# Nanobody designs against a Neodiprion UXT homolog

Target, protein UXT homolog from Neodiprion (possibly one domain of it): MDPFIAKKVVQFETYVNEVLREDLRKLESKLNEKNLETAEYLQLKSTISTLQSMPSEANNGFKTKLDIGNNFYVQAVIEDSSMVLLDVGLGHFVEFTLDEAVVVINLRLKLLDRQVKNLREESAKTKAHIKLILMSIMELQGMK

Starting nanobody, numbered sequentially along the chain: EVQLVESGGGLVQAGGSLRLSCVASGIDEDDIFMAWYRQPPGNERDWVATISDFLTVYADSVKGRFTVSRDNAKNTLYLQMNSLEPEDTATYYCWDYDAEIWGQGTLVTVSS

A model of the two together, with the target as the first chain:
Amino acid sequence: MDPFIAKKVVQFETYVNEVLREDLRKLESKLNEKNLETAEYLQLKSTISTLQSMPSEANNGFKTKLDIGNNFYVQAVIEDSSMVLLDVGLGHFVEFTLDEAVVVINLRLKLLDRQVKNLREESAKTKAHIKLILMSIMELQGMK
Amino acid sequence: EVQLVESGGGLVQAGGSLRLSCVASGIDEDDIFMAWYRQPPGNERDWVATISDFLTVYADSVKGRFTVSRDNAKNTLYLQMNSLEPEDTATYYCWDYDAEIWGQGTLVTVSS
Repeated sequence: MDPFIAKKVVQFETYVNEVLREDLRKLESKLNEKNLETAEYLQLKSTISTLQSMPSEANNGFKTKLDIGNNFYVQAVIEDSSMVLLDVGLGHFVEFTLDEAVVVINLRLKLLDRQVKNLREESAKTKAHIKLILMSIMELQGMK
Repeated sequence: EVQLVESGGGLVQAGGSLRLSCVASGIDEDDIFMAWYRQPPGNERDWVATISDFLTVYADSVKGRFTVSRDNAKNTLYLQMNSLEPEDTATYYCWDYDAEIWGQGTLVTVSS
């Protein structure tokens, strides 16, 4: 094998394995985290929607009995009237009415959707880059 | 790339007023979701206020004294601080929920 070609193959392999595959791993980890967070907010939103649709009289009798999956926040609301504690960042929880909580959750979901789309796009670009470099390595090794 | 730059901090006497600015670049102007935080000397960063297109909320300690606003044309978030107290002394930071980034902060010192 031409020493120049061998050096280029090593450079391409190093770049793929140490830079691009690591970048991809980080993107996919962050994407998974964002997807999990999205699922948690969707579940909470569904739970709050159920609480909002209950008649006033049922709400008064139901306040202490509903267990809805995101237990800490909803049980606090049930005990403390129709209020929900939501994290507004860095572990700072603020009390919201059910209507306000839905607004905040919808804003969070909108941002998460955009963040997920961006991460998927960057992941696809990184995957394509890896494939092109691997094809280039195969061509260089086949030229000898 | 999103960048946030706070300014307008300084020394002010108790009872005075100050307006902080946070200039944002690379932000999508249609989706405002931002916050002000502050870090008192020797303490952890505390939440001050959050603003979006639909909702503005304040920490209890600043309600009625602080107002958050935005100039859409300048892509600038403001914090109007009135009736300042010595306990308001802190480095003030803006935060963008979408980009998940902080500004560098601006120091506010309230003397008694």

All structures and outcomes here come from computed predictions, not from measurements.

## The CDR loops at the target's strand and helix

The first design changes L to T at binder position 55, in CDR2, where the leucine rests against the target's strand residue F96. The variant is predicted to bind far worse, and the starting nanobody remains the template. No reliable pose emerges, so there are no new contacts to read. Threonine is shorter and more polar, and may cover this hydrophobic surface poorly.

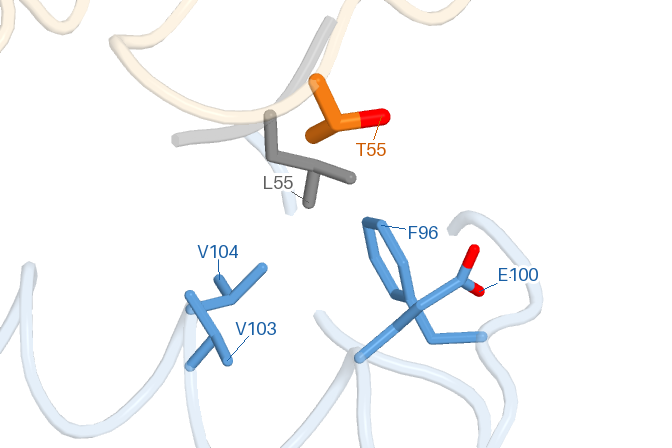
L to T at position 55 near target F96, V103 and V104, with the old side chain gray, the new one orange and target residues blue. Throughout, dashed lines are the polar contacts of just the one model drawn; the discussion ignores those that don't recur across predictions.

The next design changes D to Y at position 31 in CDR1 and E to N at position 100 in CDR3. Binder D31 forms salt bridges with target K110 and R114, and binder E100 forms one with target K34. Computed against the template, the pair is strongly negative for binding and is dropped. The model finds no dependable placement. Removing two acids that face basic residues is a plausible cause, though their shares cannot be separated.

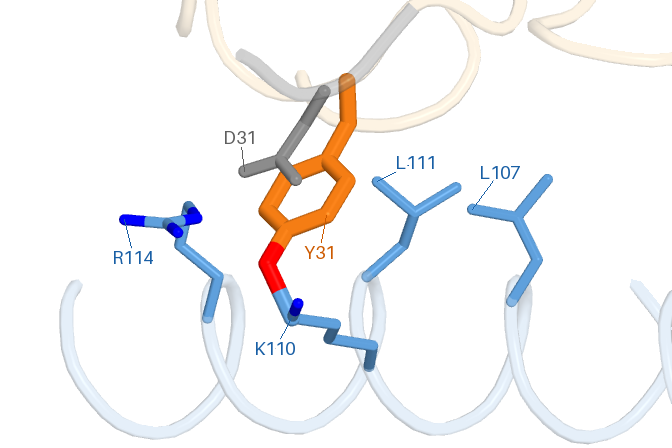
D to Y at position 31, with target L107, K110, L111 and R114.

In CDR2, S to L at position 52 replaces a serine that only grazes target L107. Predicted affinity goes up, and this design becomes the template. L52 lies against V104 and L107 on the target's helix. Binder D31 also reaches L107, and binder T50 gains side-chain contact and a backbone hydrogen bond with target V88. Leucine probably covers a hydrophobic patch that serine leaves open.

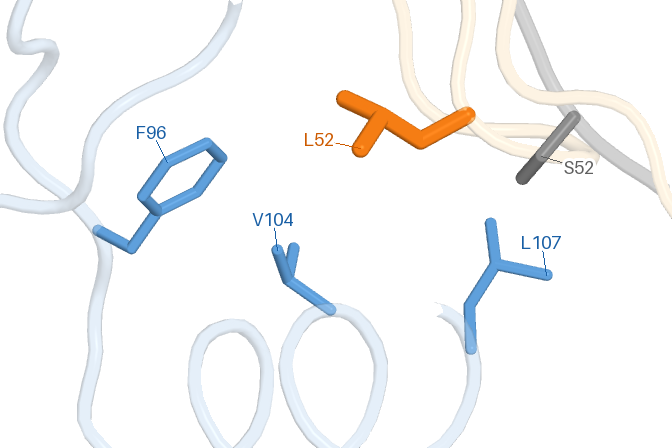
S to L at position 52, with target F96, V104 and L107.

## Around target L107, R108 and L111

Two changes come together: I to Y at position 32 in CDR1, and Y to R at position 97 in CDR3. Binder I32 just brushes target L107. Binder Y97 sits against target V88 and G89, hydrogen-bonds to the V88 backbone, and uses its own backbone to bond with target Q115. The variant probably binds better, by prediction, and both changes enter the template.

The pose shifts. Y32 only skims target L111, while R97 forms a salt bridge with target E37 and lies against the like-charged R108. Binder F54 and L55 gain contact with target L107 and V104, respectively. The new salt bridge or the altered seating could explain the gain, and neither change can be credited alone.

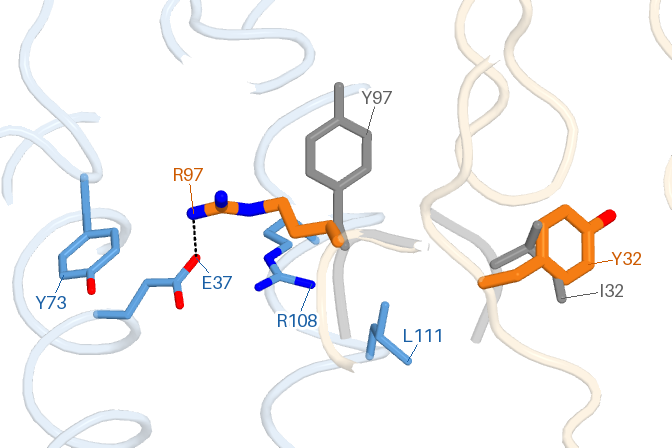
Y to R at 97 and I to Y at 32, with the old binder overlaid on the new pose near target E37, Y73, R108 and L111.

Next is D to L at position 53, a CDR2 aspartate that leans on target L107. The computed outcome is strongly negative for binding, so the template stands. No trustworthy pose results. Leucine would seem a natural neighbor for L107, and the contacts do not explain the loss.

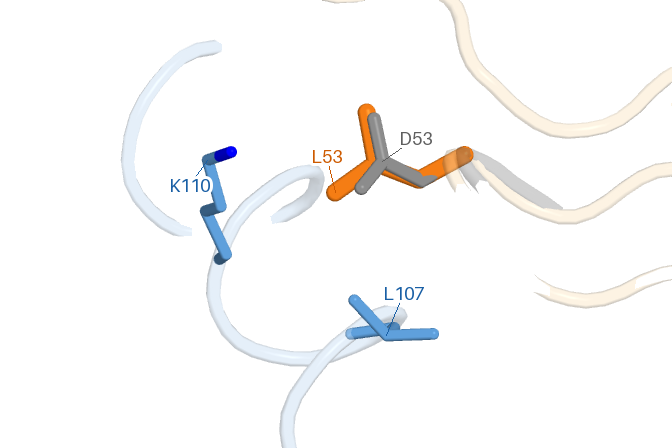
D to L at position 53, overlaid on the earlier pose beside target L107 and K110.

R to L at position 97 removes the arginine that pairs with target E37 and presses against R108. Predicted affinity rises, and the template now carries L97. The leucine nestles against target L111, and its backbone hydrogen-bonds to Q115. Binder F33 moves from target V88 and R108 onto L107, K110 and L111. Relieving the charge repulsion and adding hydrophobic contact appear to outweigh the lost salt bridge.

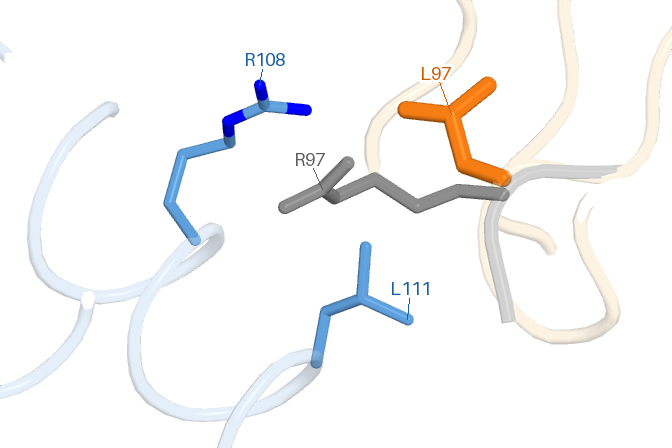
R to L at position 97, with the old binder overlaid on the new pose near target R108 and L111.

## CDR1, CDR2 and target K110

D to L at position 53 is tried on this template, where the aspartate now forms a salt bridge with target K110. The variant is expected to bind far worse and is set aside. Again the pose is unresolved. Leucine cannot pair with lysine, but it also scored poorly before this bridge appeared, so aspartate may additionally support the loop's shape.

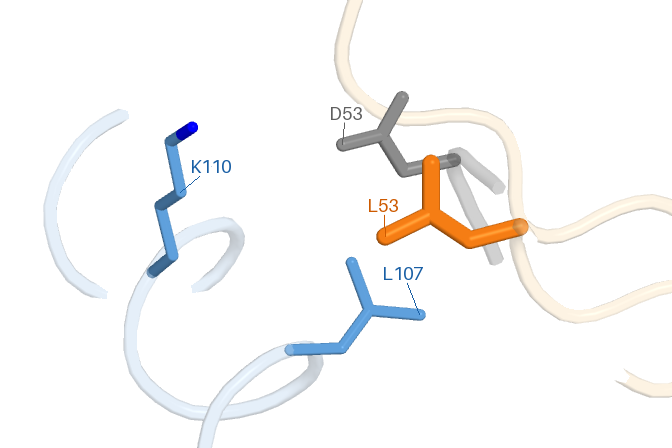
D to L at position 53, with target L107 and K110.

F to Q at position 33 replaces a CDR1 ring that spans target L107, K110, L111 and R114. Against the template, the computed effect on binding is strongly negative. Q33 hydrogen-bonds to the L107 backbone and still touches L111, but binder L52 and L55 lose L107, and binder L97 loses L111. A polar amide seems a poor substitute for the broad ring around which these leucines gather.

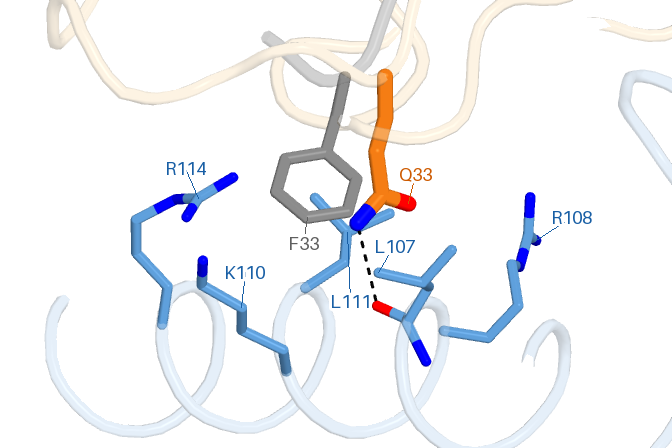
F to Q at position 33, with target L107, R108, K110, L111 and R114.

Another design combines F to Q at position 33 with D to L at position 53, replacing both the ring on the helix and the acid paired with target K110. Predicted affinity falls steeply. Q33 makes only glancing contacts. L53 reaches target L107, but binder L52 and F54 lose it, and binder E29 loses its salt bridge to target R114. Each change is unfavorable alone, and the new leucine contact evidently does not compensate.

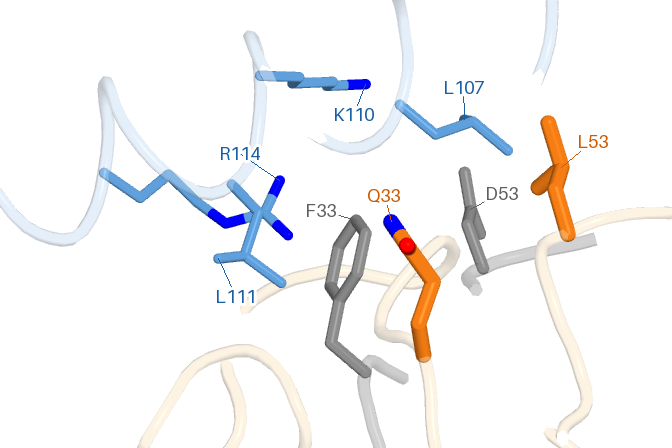
F to Q at 33 and D to L at 53, with target L107, K110, L111 and R114.

F to Q at position 33 is then paired with D to Q at position 30, a CDR1 residue with no lasting target contact, unlike the helix-spanning F33. This variant is modelled to bind far worse than the template. Q30 also stays clear of the target, and Q33 again bonds to the L107 backbone and touches L111. The salt bridges from binder D31 to target R114 and binder D53 to target K110 disappear. Losing the ring could account for the result, leaving the effect of Q30 unknown.

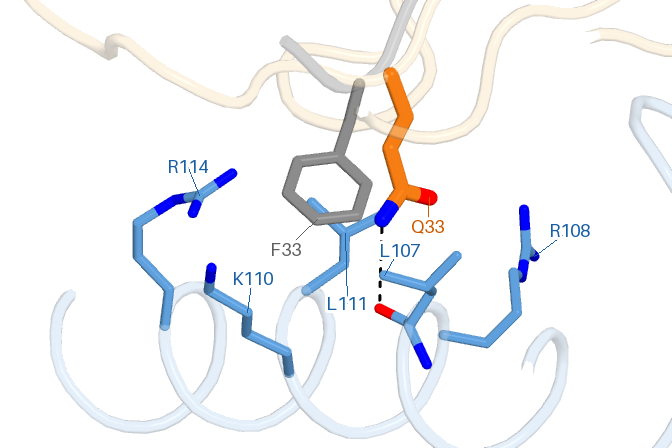
F to Q at position 33, with target L107, R108, K110, L111 and R114.

D to E at position 53 lengthens the acid that pairs with target K110 by one carbon. The computed outcome is heavily negative for binding. E53 rests on target L107 without forming the salt bridge, and binder F33 loses K110. Charge alone is apparently insufficient: taken with the leucine results, this suggests that aspartate's short geometry matters.

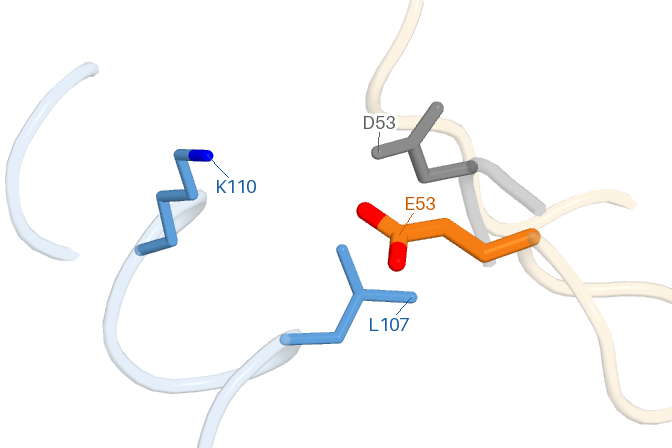
D to E at position 53, with target L107 and K110.

## CDR2 near target V88 and V103

T to S at position 50 removes a methyl group from a residue that touches target V88 and hydrogen-bonds to its backbone. Predicted affinity is down, and the template keeps threonine. S50 preserves both interactions, but binder F33 shifts toward V88 and away from target K110, L111 and R114. The methyl may help hold that ring in place, although the local contacts alone do not explain the decline.

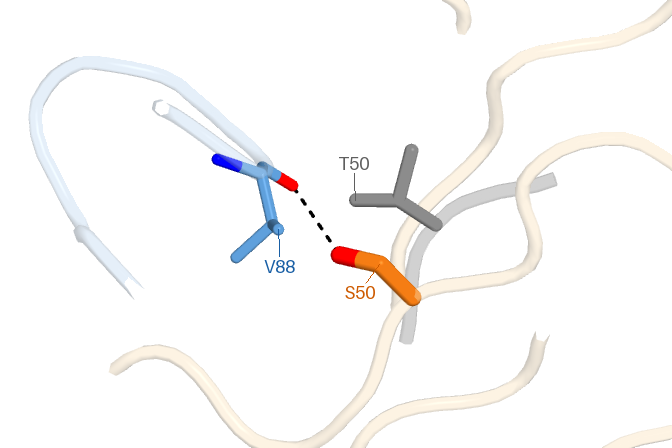
T to S at position 50, with target V88.

The following design changes F to Q at position 54 and L to W at position 55. Binder F54 covers target V103 and L107, and binder L55 also touches L107. The variant probably binds worse, according to the model, and is not kept. Q54 has no stable contact, while W55 spreads over the target's E100, V103 and V104. Neither now covers L107, which may be the cost, but the two effects are not isolated.

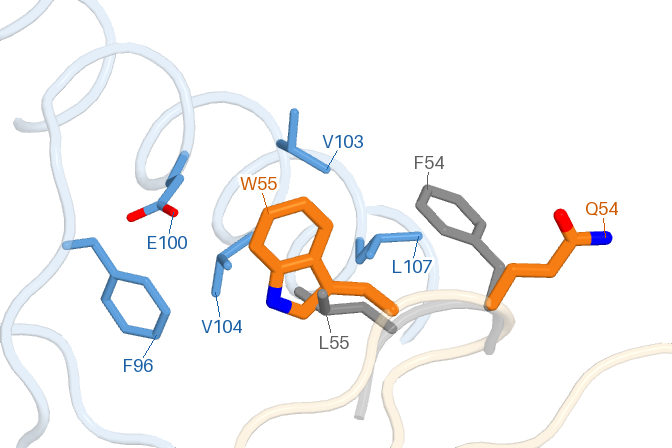
F to Q at 54 and L to W at 55, with target F96, E100, V103, V104 and L107.

## CDR1 and CDR3 along the target's helices

E to V at position 29 replaces a CDR1 glutamate that lies along target R114 and forms a salt bridge with it. Computed against the template, the change is strongly negative for binding. V29 makes no steady contact, binder F33 loses target K110 and R114, and binder L52 loses L107. The long acidic side chain probably tethers this end of the loop, which a short, neutral valine cannot do.

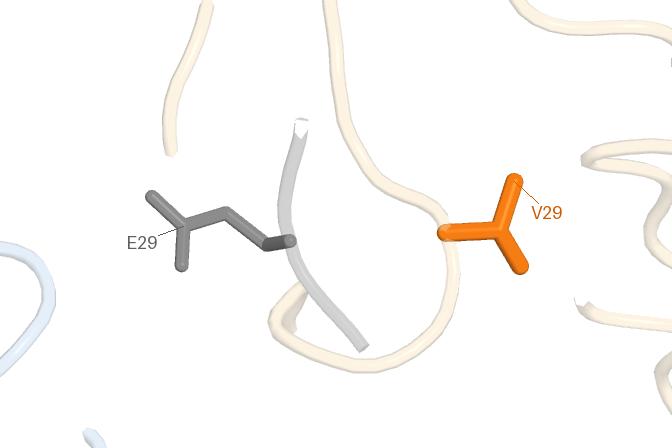
E to V at position 29, with the old binder overlaid on the new pose and no target residue near enough to draw.

F to L at position 33 puts a smaller hydrophobic group in place of the ring over target L107, K110, L111 and R114. Predicted affinity drops sharply. L33 touches L107, R108 and L111, but the salt bridges from binder E29 to target R114 and binder D53 to target K110 are gone. With glutamine also unfavorable here, the site appears to need the ring's size and shape as well as its hydrophobicity.

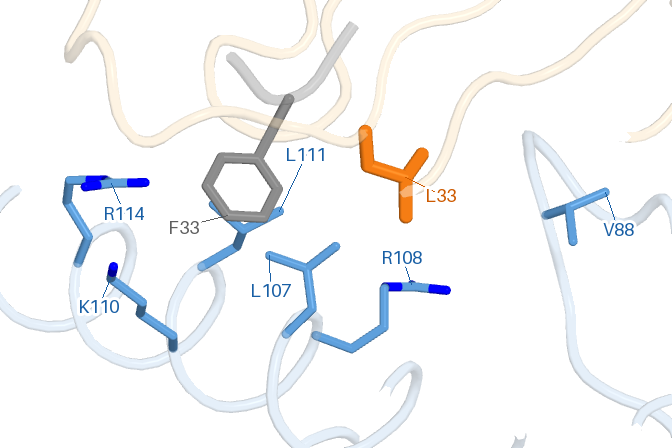
F to L at position 33, with target V88, L107, R108, K110, L111 and R114.

D to Q at position 30 is combined with D to L at position 53. Binder D30 has no regular partner, whereas binder D53 pairs with target K110. The variant is predicted to bind far worse and yields no reliable pose. This matches leucine alone at position 53, so little can be inferred about position 30.

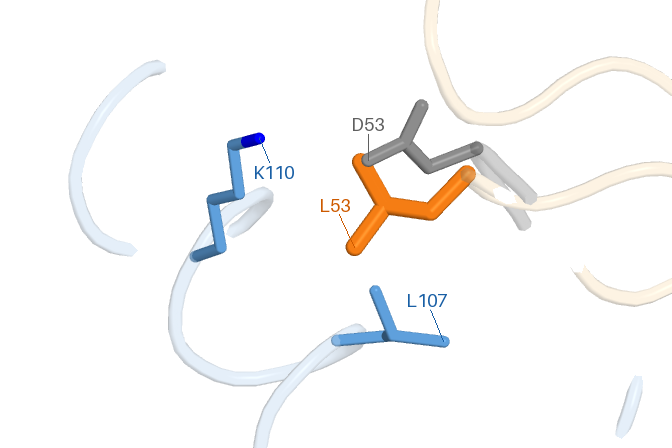
D to L at position 53, overlaid on the earlier pose beside target L107 and K110.

In CDR3, L to W at position 97 comes with E to D at position 100. Binder L97 touches target L111 and bonds through its backbone to Q115, and binder E100 forms salt bridges with target K30 and K34. The computed result is strongly negative for binding, and the template is unchanged. W97 lies against target V88, G89 and R108, much as the earlier tyrosine did, while D100 has no steady partner. Leaving L111, falling short of the lysines, or both could be responsible.

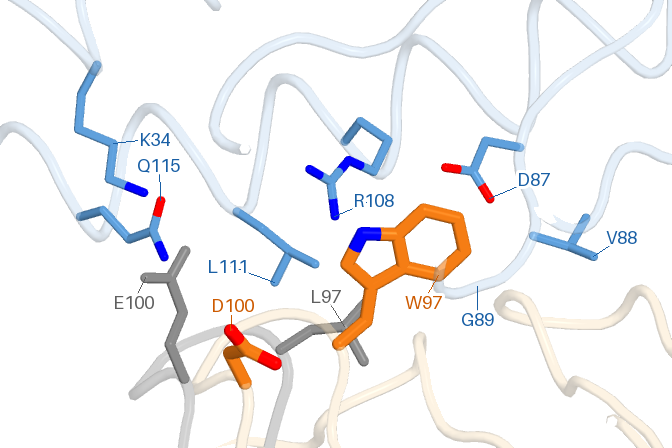
L to W at 97 and E to D at 100, with target K34, V88, G89, R108, L111 and Q115.

## What the target wants from a binder

The best design carries I to Y at 32, S to L at 52 and Y to L at 97. It is predicted to bind far better than the starting nanobody, with moderate confidence in the modelled interface.

Final sequence: EVQLVESGGGLVQAGGSLRLSCVASGIDEDDYFMAWYRQPPGNERDWVATILDFLTVYADSVKGRFTVSRDNAKNTLYLQMNSLEPEDTATYYCWDLDAEIWGQGTLVTVSS

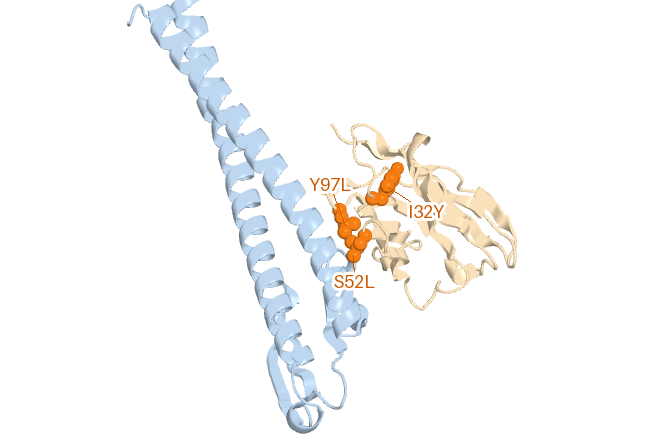
The final complex, with the target pale blue, the binder pale orange and side chains that differ from the start as orange spheres.

The predictions favor hydrophobic cover over target L107 and L111: phenylalanine at binder position 33 and leucines at 52 and 97, supported by F54 and L55. Y32 is carried along without separate evidence of benefit.

Around that patch, they favor acids of the right length. Binder E29, D31 and the unvaried D98 meet target R114, binder D31 and D53 meet K110, and binder E100 meets K30 and K34. Positions 31 and 100 are tested only alongside other changes.

On the strand side, threonine is preferred to serine at binder position 50, against target V88. Binder W47 and V57 cover target V88, H92, V94 and F96 between them, and binder Y37, W95 and W102 surround target L90, though none of these five is varied.

The predictions argue against shrinking F33, making positions 33 or 55 polar, removing the acid at 29, or placing a positive charge beside target R108 where leucine fits. Even conservative swaps, such as D to E at 53 and F to L at 33, carry large predicted costs.